The starting design is a nanobody directed at a HigA family addiction module antidote protein from Pararobbsia silviterrae, possibly a single domain of it. Every structure and binding effect here is computed, not measured.

The target sequence is: MANSEFIHPGVIVRQHCLERFNLSVTEAAAALGVSRQALTNLLGGKASISPEMALRLDKAFGGGAETWLQRQLLHDLAKARLRLNELNGVRMVTEQQSSLF

The starting nanobody is: DVQLVESGGGLVQPGGSLRLSCAASGDILSIEEMGWYRQAPGKQRELVATIFIGGLINYADSVKGRFTISRDNAKNTVYLQMNSLRPEDTAVYYCNALLRTRSGSARLYWGQGTLVTVSS

The predicted pose of the binder on its target:
């Protein structure tokens, strides 16, 4: 799990939003209009980028809300694929074939 | 180390076309995304287009239908085909890449930029 091929979006938030502008977590959270704890959780990989957070990131720091969400989507799907064996018992639902065939 | 080098910028008339290229080279293990951003004088840098390793693409609304992003994974290169150019497309265009180095670093790298000027 920790060795996922996909980079957690929080890495990009730290580099693109905090480090690029020399902001503390407190200052970046203020710019985003969120609590310091909410941003800390995102930076640490404990929280996902919600659609609202994607809009906040885009407005405050740019990068496109859709792009922020796609980074989160790709990360989440990669993690889910690593747990694919936990999807046992899932079956394909098929239509019943007519007796005429 | 990692370098991103843009090329293809220049002066073009309104309605014209340009093709930008950006090649990533150096200590690269994998590239998750590449993209194009632009910064016009007096404005903030804005997204133009991104392309992800799985083929997902995003465009800014202002360029949809006119610009096409593509990538050559074998060359670690991203392209931006810009058609129907307008004066408001005038900017320095930067490429970036989110990538992992063989030493384990995972970060966003930026190119130096290439100037595109659209004027009669």
């Amino acid at each position: 799990m920790a060795n996922s091929e996909f980079i957690h979006p929080g890495v990009i938030v730290r580099q693109h939003c905090l480090e690029r502008f020399n902001l503390s977590v407190t200052e970046a959270a203020a710019a985003l209009g969120v609590s310091r704890q909410a941003l800390t959780n995102l930076l640490g990989g404990k929280a996902s980028i919600s659609p609202e957070m994607a809009l906040r990131l885009d407005k405050a720091f740019g990068g496109g809300a859709e792009t922020w969400l796609q980074r989160q989507l790709l990360h989440d799907l990669a993690k889910a694929r690593l747990r694919l064996n936990e999807l046992n018992g899932v079956r394909m639902v098929t239509e019943q074939q007519s007796s005429l065939f | 180390d990692v370098q991103l080098v843009e090329s293809g910028g220049g002066l073009v008339q309104p309605g014209g076309s340009l093709r930008l290229s950006c090649a990533a080279s150096g200590d690269i293990l994998s590239i998750e995304e590449m993209g194009w951003y632009r910064q016009a004088p007096g404005k903030q840098r804005e997204l133009v287009a991104t392309i992800f390793i799985g083929g997902l693409i995003n465009y800014a609304d202002s360029v949809k239908g006119r610009f096409t992003i593509s990538r050559d994974n074998a060359k670690n290169t991203v392209y931006l085909q810009m058609n129907s150019l307008r004066p408001e497309d005038t900017a320095v265009y930067y490429c970036n890449a989110l990538l992992r180095t063989r030493s384990g670093s995972a970060r966003l790298y930026w190119g130096q930029g290439t100037l595109v000027t659209v004027s009669s």

Numbering runs sequentially along each chain, with no antibody scheme, and all substitutions are in the binder. Its E32 (CDR1), I53 (CDR2), L98 and A106 (CDR3) gather around a hydrophobic patch formed by target F6, I7 and I12. From CDR2, F52 lies against target T67, Q70, R71 and L74 on a helix, while binder E33 forms a salt bridge with R71. The framework also takes part, with L47 on target G63 and W110 on target H16.

What happens with R100->Q and L108->I together in CDR3? The pair is expected to hurt. Beforehand, R100 only grazes the target loop from S4 to I7, and L108 makes a backbone hydrogen bond to target Q15. The mutant cannot be placed reliably, so its contacts offer no explanation.

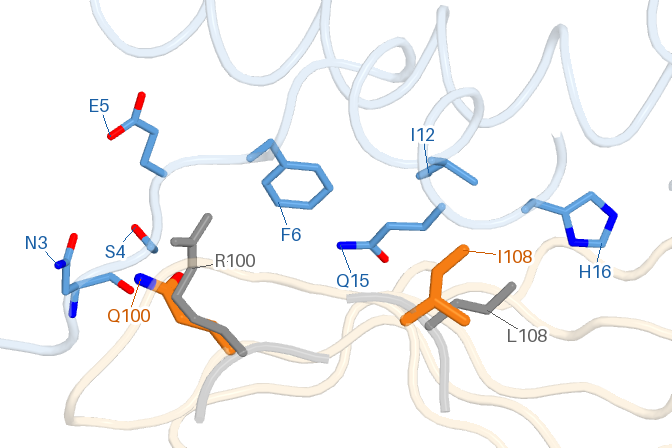
R100->Q and L108->I near target E5, F6 and Q15, with old side chains gray, new ones orange and target residues blue. Dashes in these pictures mark polar contacts in a single prediction; the description keeps to bonds found in a majority of the models.

How about T50->G in CDR2? This is predicted to weaken binding. T50 rests against target T67 and hydrogen-bonds to it. Glycine has no side chain for either job and may loosen the strand, although no dependable model of the complex confirms this.

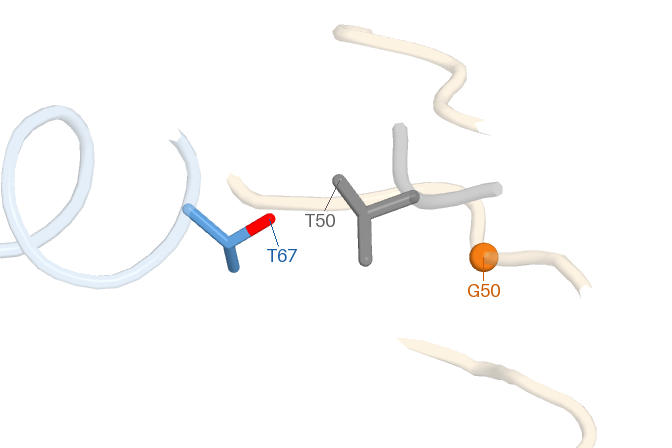
T50->G beside target T67.

What if T50->G comes with L56->R and A106->F? The combination is disfavored by the calculation. Besides removing the threonine, it puts a charge where L56 meets target Q70 and a large ring where A106 meets target I7. The binding arrangement becomes uncertain, and since T50->G is unfavorable alone, we learn little about the other two.

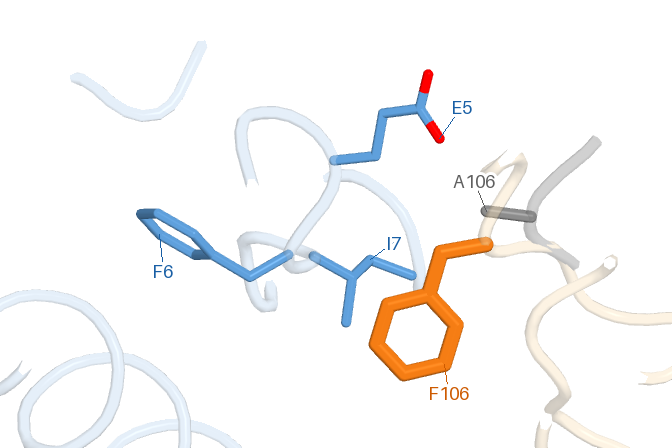
A106->F near target E5, F6 and I7.

What do R100->Q and R107->G do in CDR3? Together they are predicted to be neutral. Q100 hydrogen-bonds to the backbone of target E5 and leans on I7, while position 107 stays peripheral. Binder L108 gains contact with target I12, but binder E33 loses its packing against target R71. Gains and losses may cancel, and the starting sequence remains the working design.

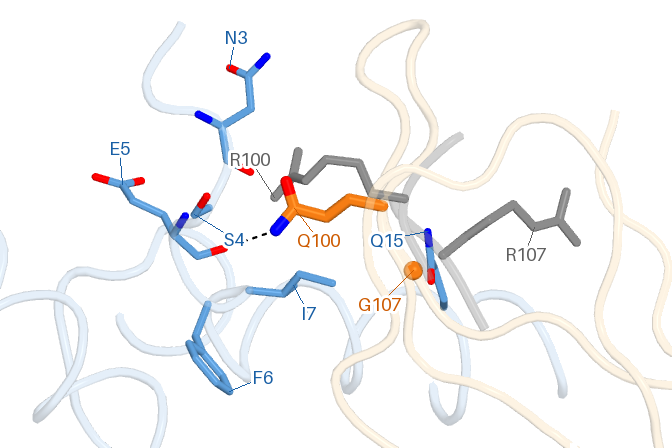
R100->Q and R107->G near target E5, I7 and Q15.

How does a mutant with L56->I, N58->I and L98->V fare? It is favored by the calculation and becomes the working design. I56 still touches target Q70, and V98 still touches target I7 and I12. Position 58 trades a hydrogen bond with target Q70 for packing against E66, while framework Y37 and Q44 reach target G63 and A60. Branched hydrophobic side chains may fit these surfaces well, but no one substitution can take the credit.

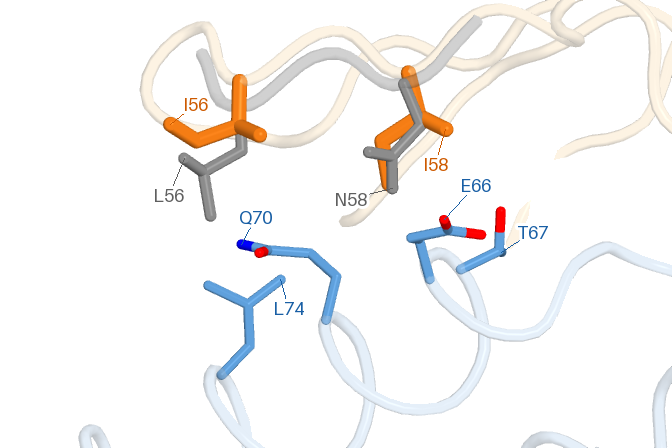
N58->I and L56->I along target E66, T67, Q70 and L74.

What should we expect from I56->S? It is predicted to be deleterious. No trustworthy pose emerges, but a small polar serine probably cannot cover target Q70 as isoleucine does.

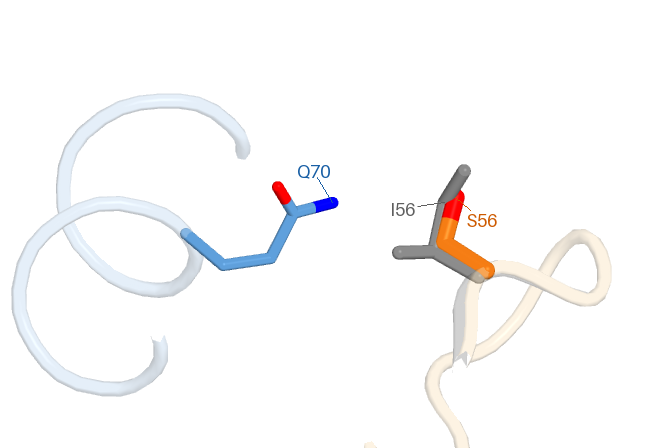
I56->S beside target Q70.

And F52->L with I53->F, side by side in CDR2? This is predicted to weaken binding greatly. The F52 ring spans four residues of the target helix, and I53 sits against target F6. Leucine may cover too little, or the new ring may crowd F6; with the mutant's placement unresolved, we cannot tell which.

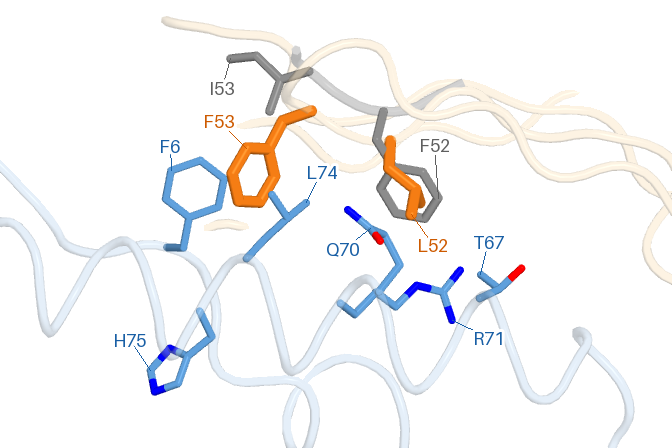
F52->L and I53->F, overlaid on the earlier pose, near target F6, T67, Q70, R71 and L74.

What does R107->G do by itself? It is expected to help, and it is carried forward. Arginine lies against target Q15, whereas glycine only brushes I7, V11 and Q15. Binder R100 now reaches target I7 as V98 leaves it, and framework Y37 and Q44 lose hydrogen bonds. These contacts do not readily explain the gain; perhaps glycine lets CDR3 settle more comfortably.

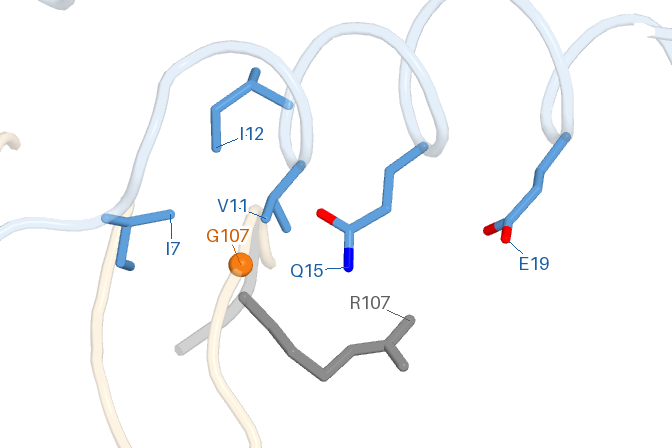
R107->G near target I7, V11 and Q15.

What follows from combining E33->Y, I56->N and R100->G? The set is strongly disfavored by the calculation, and no clear binding mode remains. It removes the salt bridge to target R71, puts a polar group by target Q70, and strips the side chain from a residue that engages target E5 and I7. Any of these could contribute.

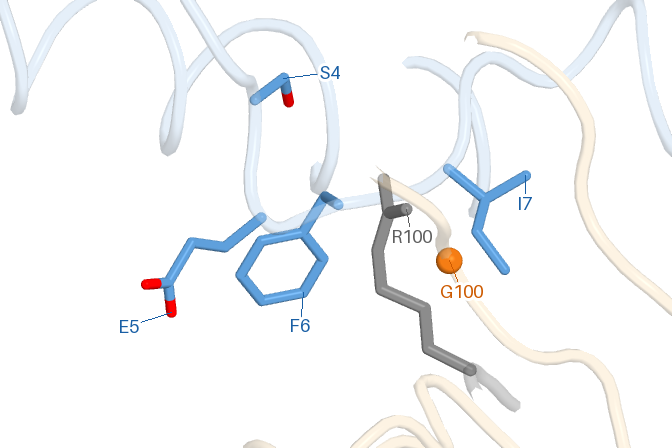
R100->G, overlaid on the earlier pose, beside target S4 to I7.

How about S30->I in CDR1 with G54->N in CDR2? The pair is predicted to be beneficial and joins the working design. Neither original residue touches the target steadily. N54 now rests on target L74, plausibly extending the grip along the helix. I30 makes no lasting contact in this model, though an indirect contribution remains possible.

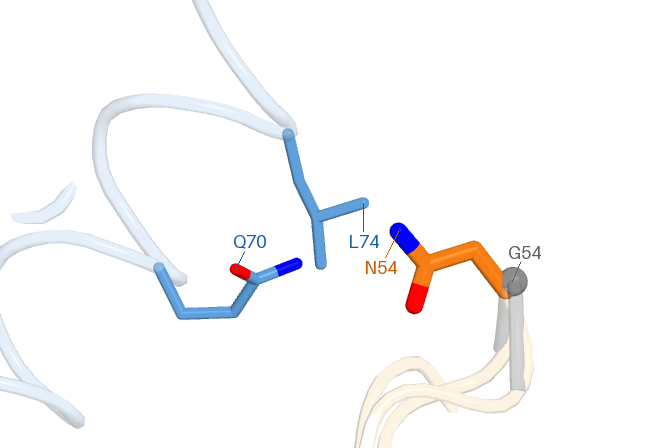
G54->N near target Q70 and L74.

What comes of L29->I with F52->W? This mutant is expected to hurt. Position 29 in CDR1 loses its contact with target N3, while tryptophan meets the same four helix residues as phenylalanine. Binder L108 picks up target H16, but the lost contact or the bulkier ring may cost more.

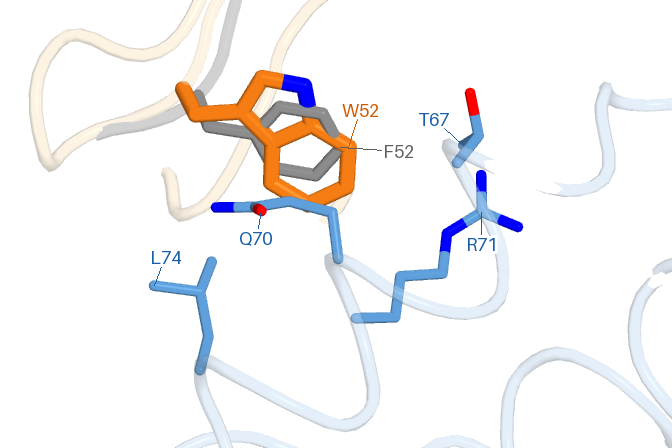
F52->W against target T67, Q70, R71 and L74.

Where do I58->M and V98->A lead? They are predicted to weaken binding. Methionine keeps target E66 but exchanges T67 for Q70, and alanine scarcely reaches target I12, where valine packs. A thinner cover on the hydrophobic patch is a plausible cause, although the two effects are not separated.

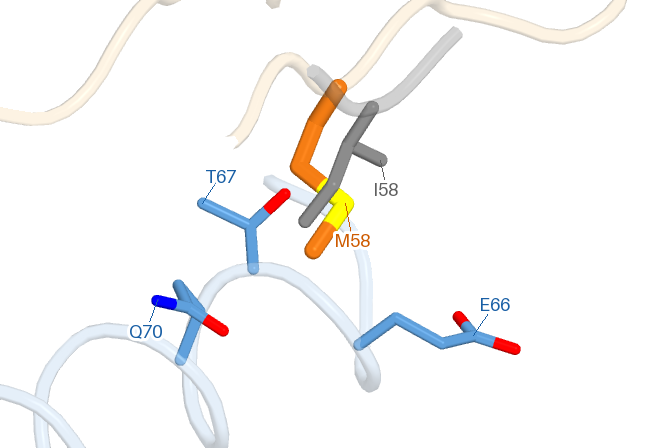
I58->M near target E66, T67 and Q70.

What if F52->W is paired with L108->H? This is predicted to be strongly deleterious, with no convincing placement on the target. L108 in the working design touches target I12 and bonds through its backbone to target Q15. A polar ring may suit that spot poorly, but tryptophan could share the blame.

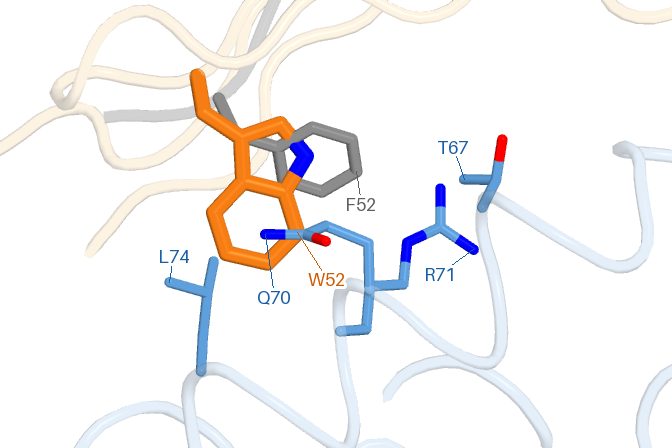
F52->W, overlaid on the earlier pose, near target T67, Q70, R71 and L74.

What does A106->P do to CDR3? It is predicted to be neutral, so alanine stays. Proline keeps the contact with target I7, and a backbone hydrogen bond to target Q15 appears. An extra hydrogen bond evidently need not improve a design.

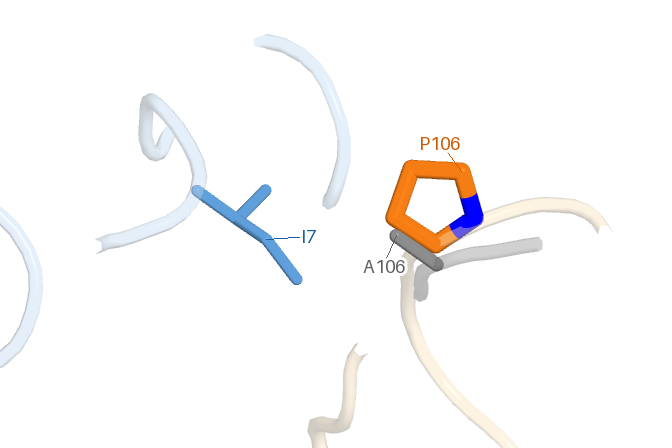
A106->P beside target I7.

How do I56->G and I58->Y fare together? They are disfavored by the calculation. Glycine nearly loses touch with target Q70, tyrosine spreads over target G64, E66 and T67, and the nanobody shifts. As with serine, too little side chain at 56 may be the trouble, though the tyrosine could also drive the shift.

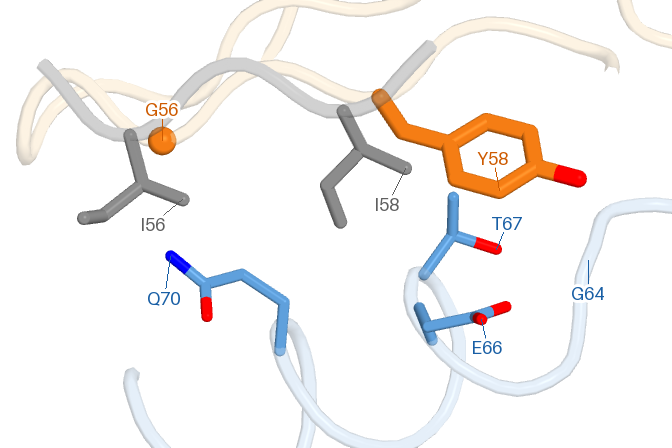
I56->G and I58->Y near target G64, E66, T67 and Q70.

What about L108->N alone? It is expected to hurt. The backbone hydrogen bond to target Q15 survives, but the contact with target I12 goes. Asparagine is close to leucine in size, so its polarity is a likely culprit.

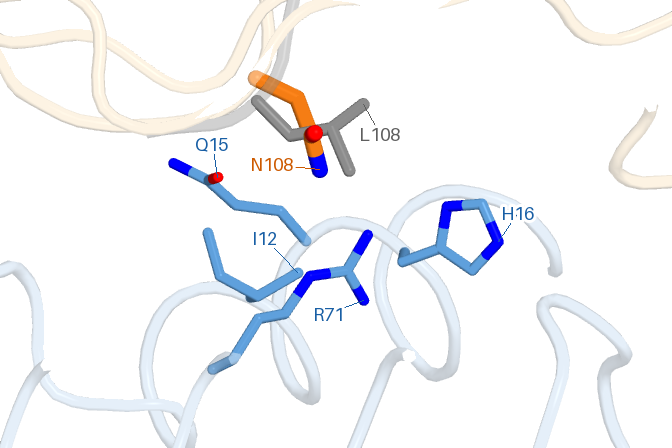
L108->N near target I12, Q15 and H16.

And what do R100->Q and L108->I do in the present working design? They are predicted to strengthen binding, and both are kept. Q100 retains the hydrogen bond to the backbone of target E5 and adds packing on I7. I108 keeps its backbone bond to target Q15, and binder A106 gains one too. Isoleucine gives up target I12 just as asparagine does, so that contact seems dispensable. The same pair is unfavorable in the starting design, which shows how much the surrounding sequence matters.

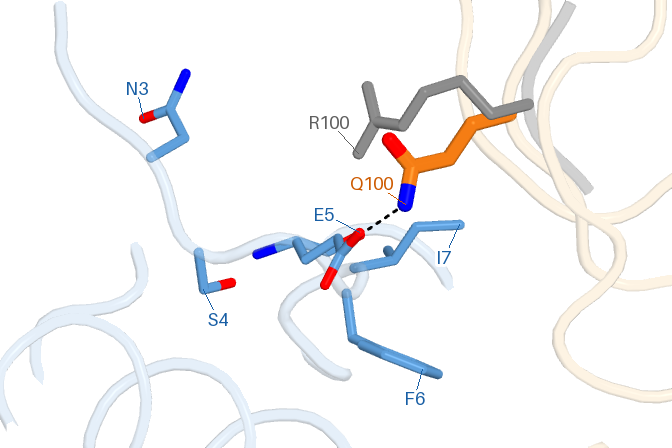
R100->Q beside target N3 to I7.

This mutant is the best design overall, predicted to bind far better than the start, with a confidently modelled interface. It carries S30->I, G54->N, L56->I, N58->I, L98->V, R100->Q, R107->G and L108->I.

Its sequence is: DVQLVESGGGLVQPGGSLRLSCAASGDILIIEEMGWYRQAPGKQRELVATIFINGIIIYADSVKGRFTISRDNAKNTVYLQMNSLRPEDTAVYYCNAVLQTRSGSAGIYWGQGTLVTVSS

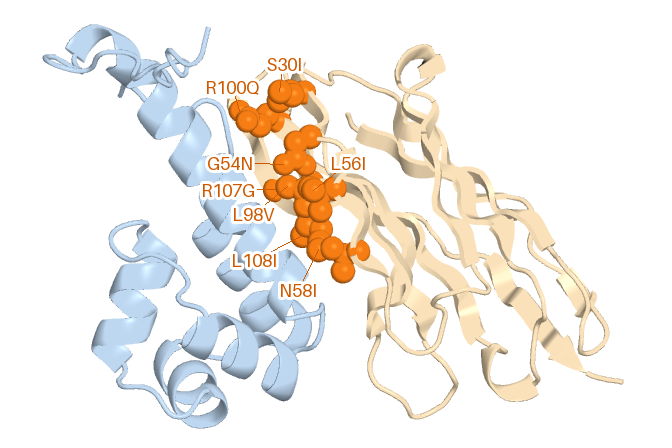
The final complex, with the target pale blue, the binder pale orange and side chains that differ from the start as orange spheres.

So what does this target want? Along its helix from E66 to L74, the predictions favor a binder with phenylalanine at 52, isoleucines at 56 and 58, N54 against target L74, and E33 paired with target R71. Around target F6, I7 and I12, they favor aliphatic side chains at binder positions 30, 53, 98 and 106, with E32 and Q100 hydrogen-bonding to the target backbone. Near target Q15, they favor backbone hydrogen bonds from CDR3, glycine at 107 and an aliphatic residue at 108.

They disfavor glycine at 50, small or polar residues at 56, and polar residues at 108. Mutants that replace E33 or F52, or shrink V98, are also disfavored, although those substitutions appear only alongside others.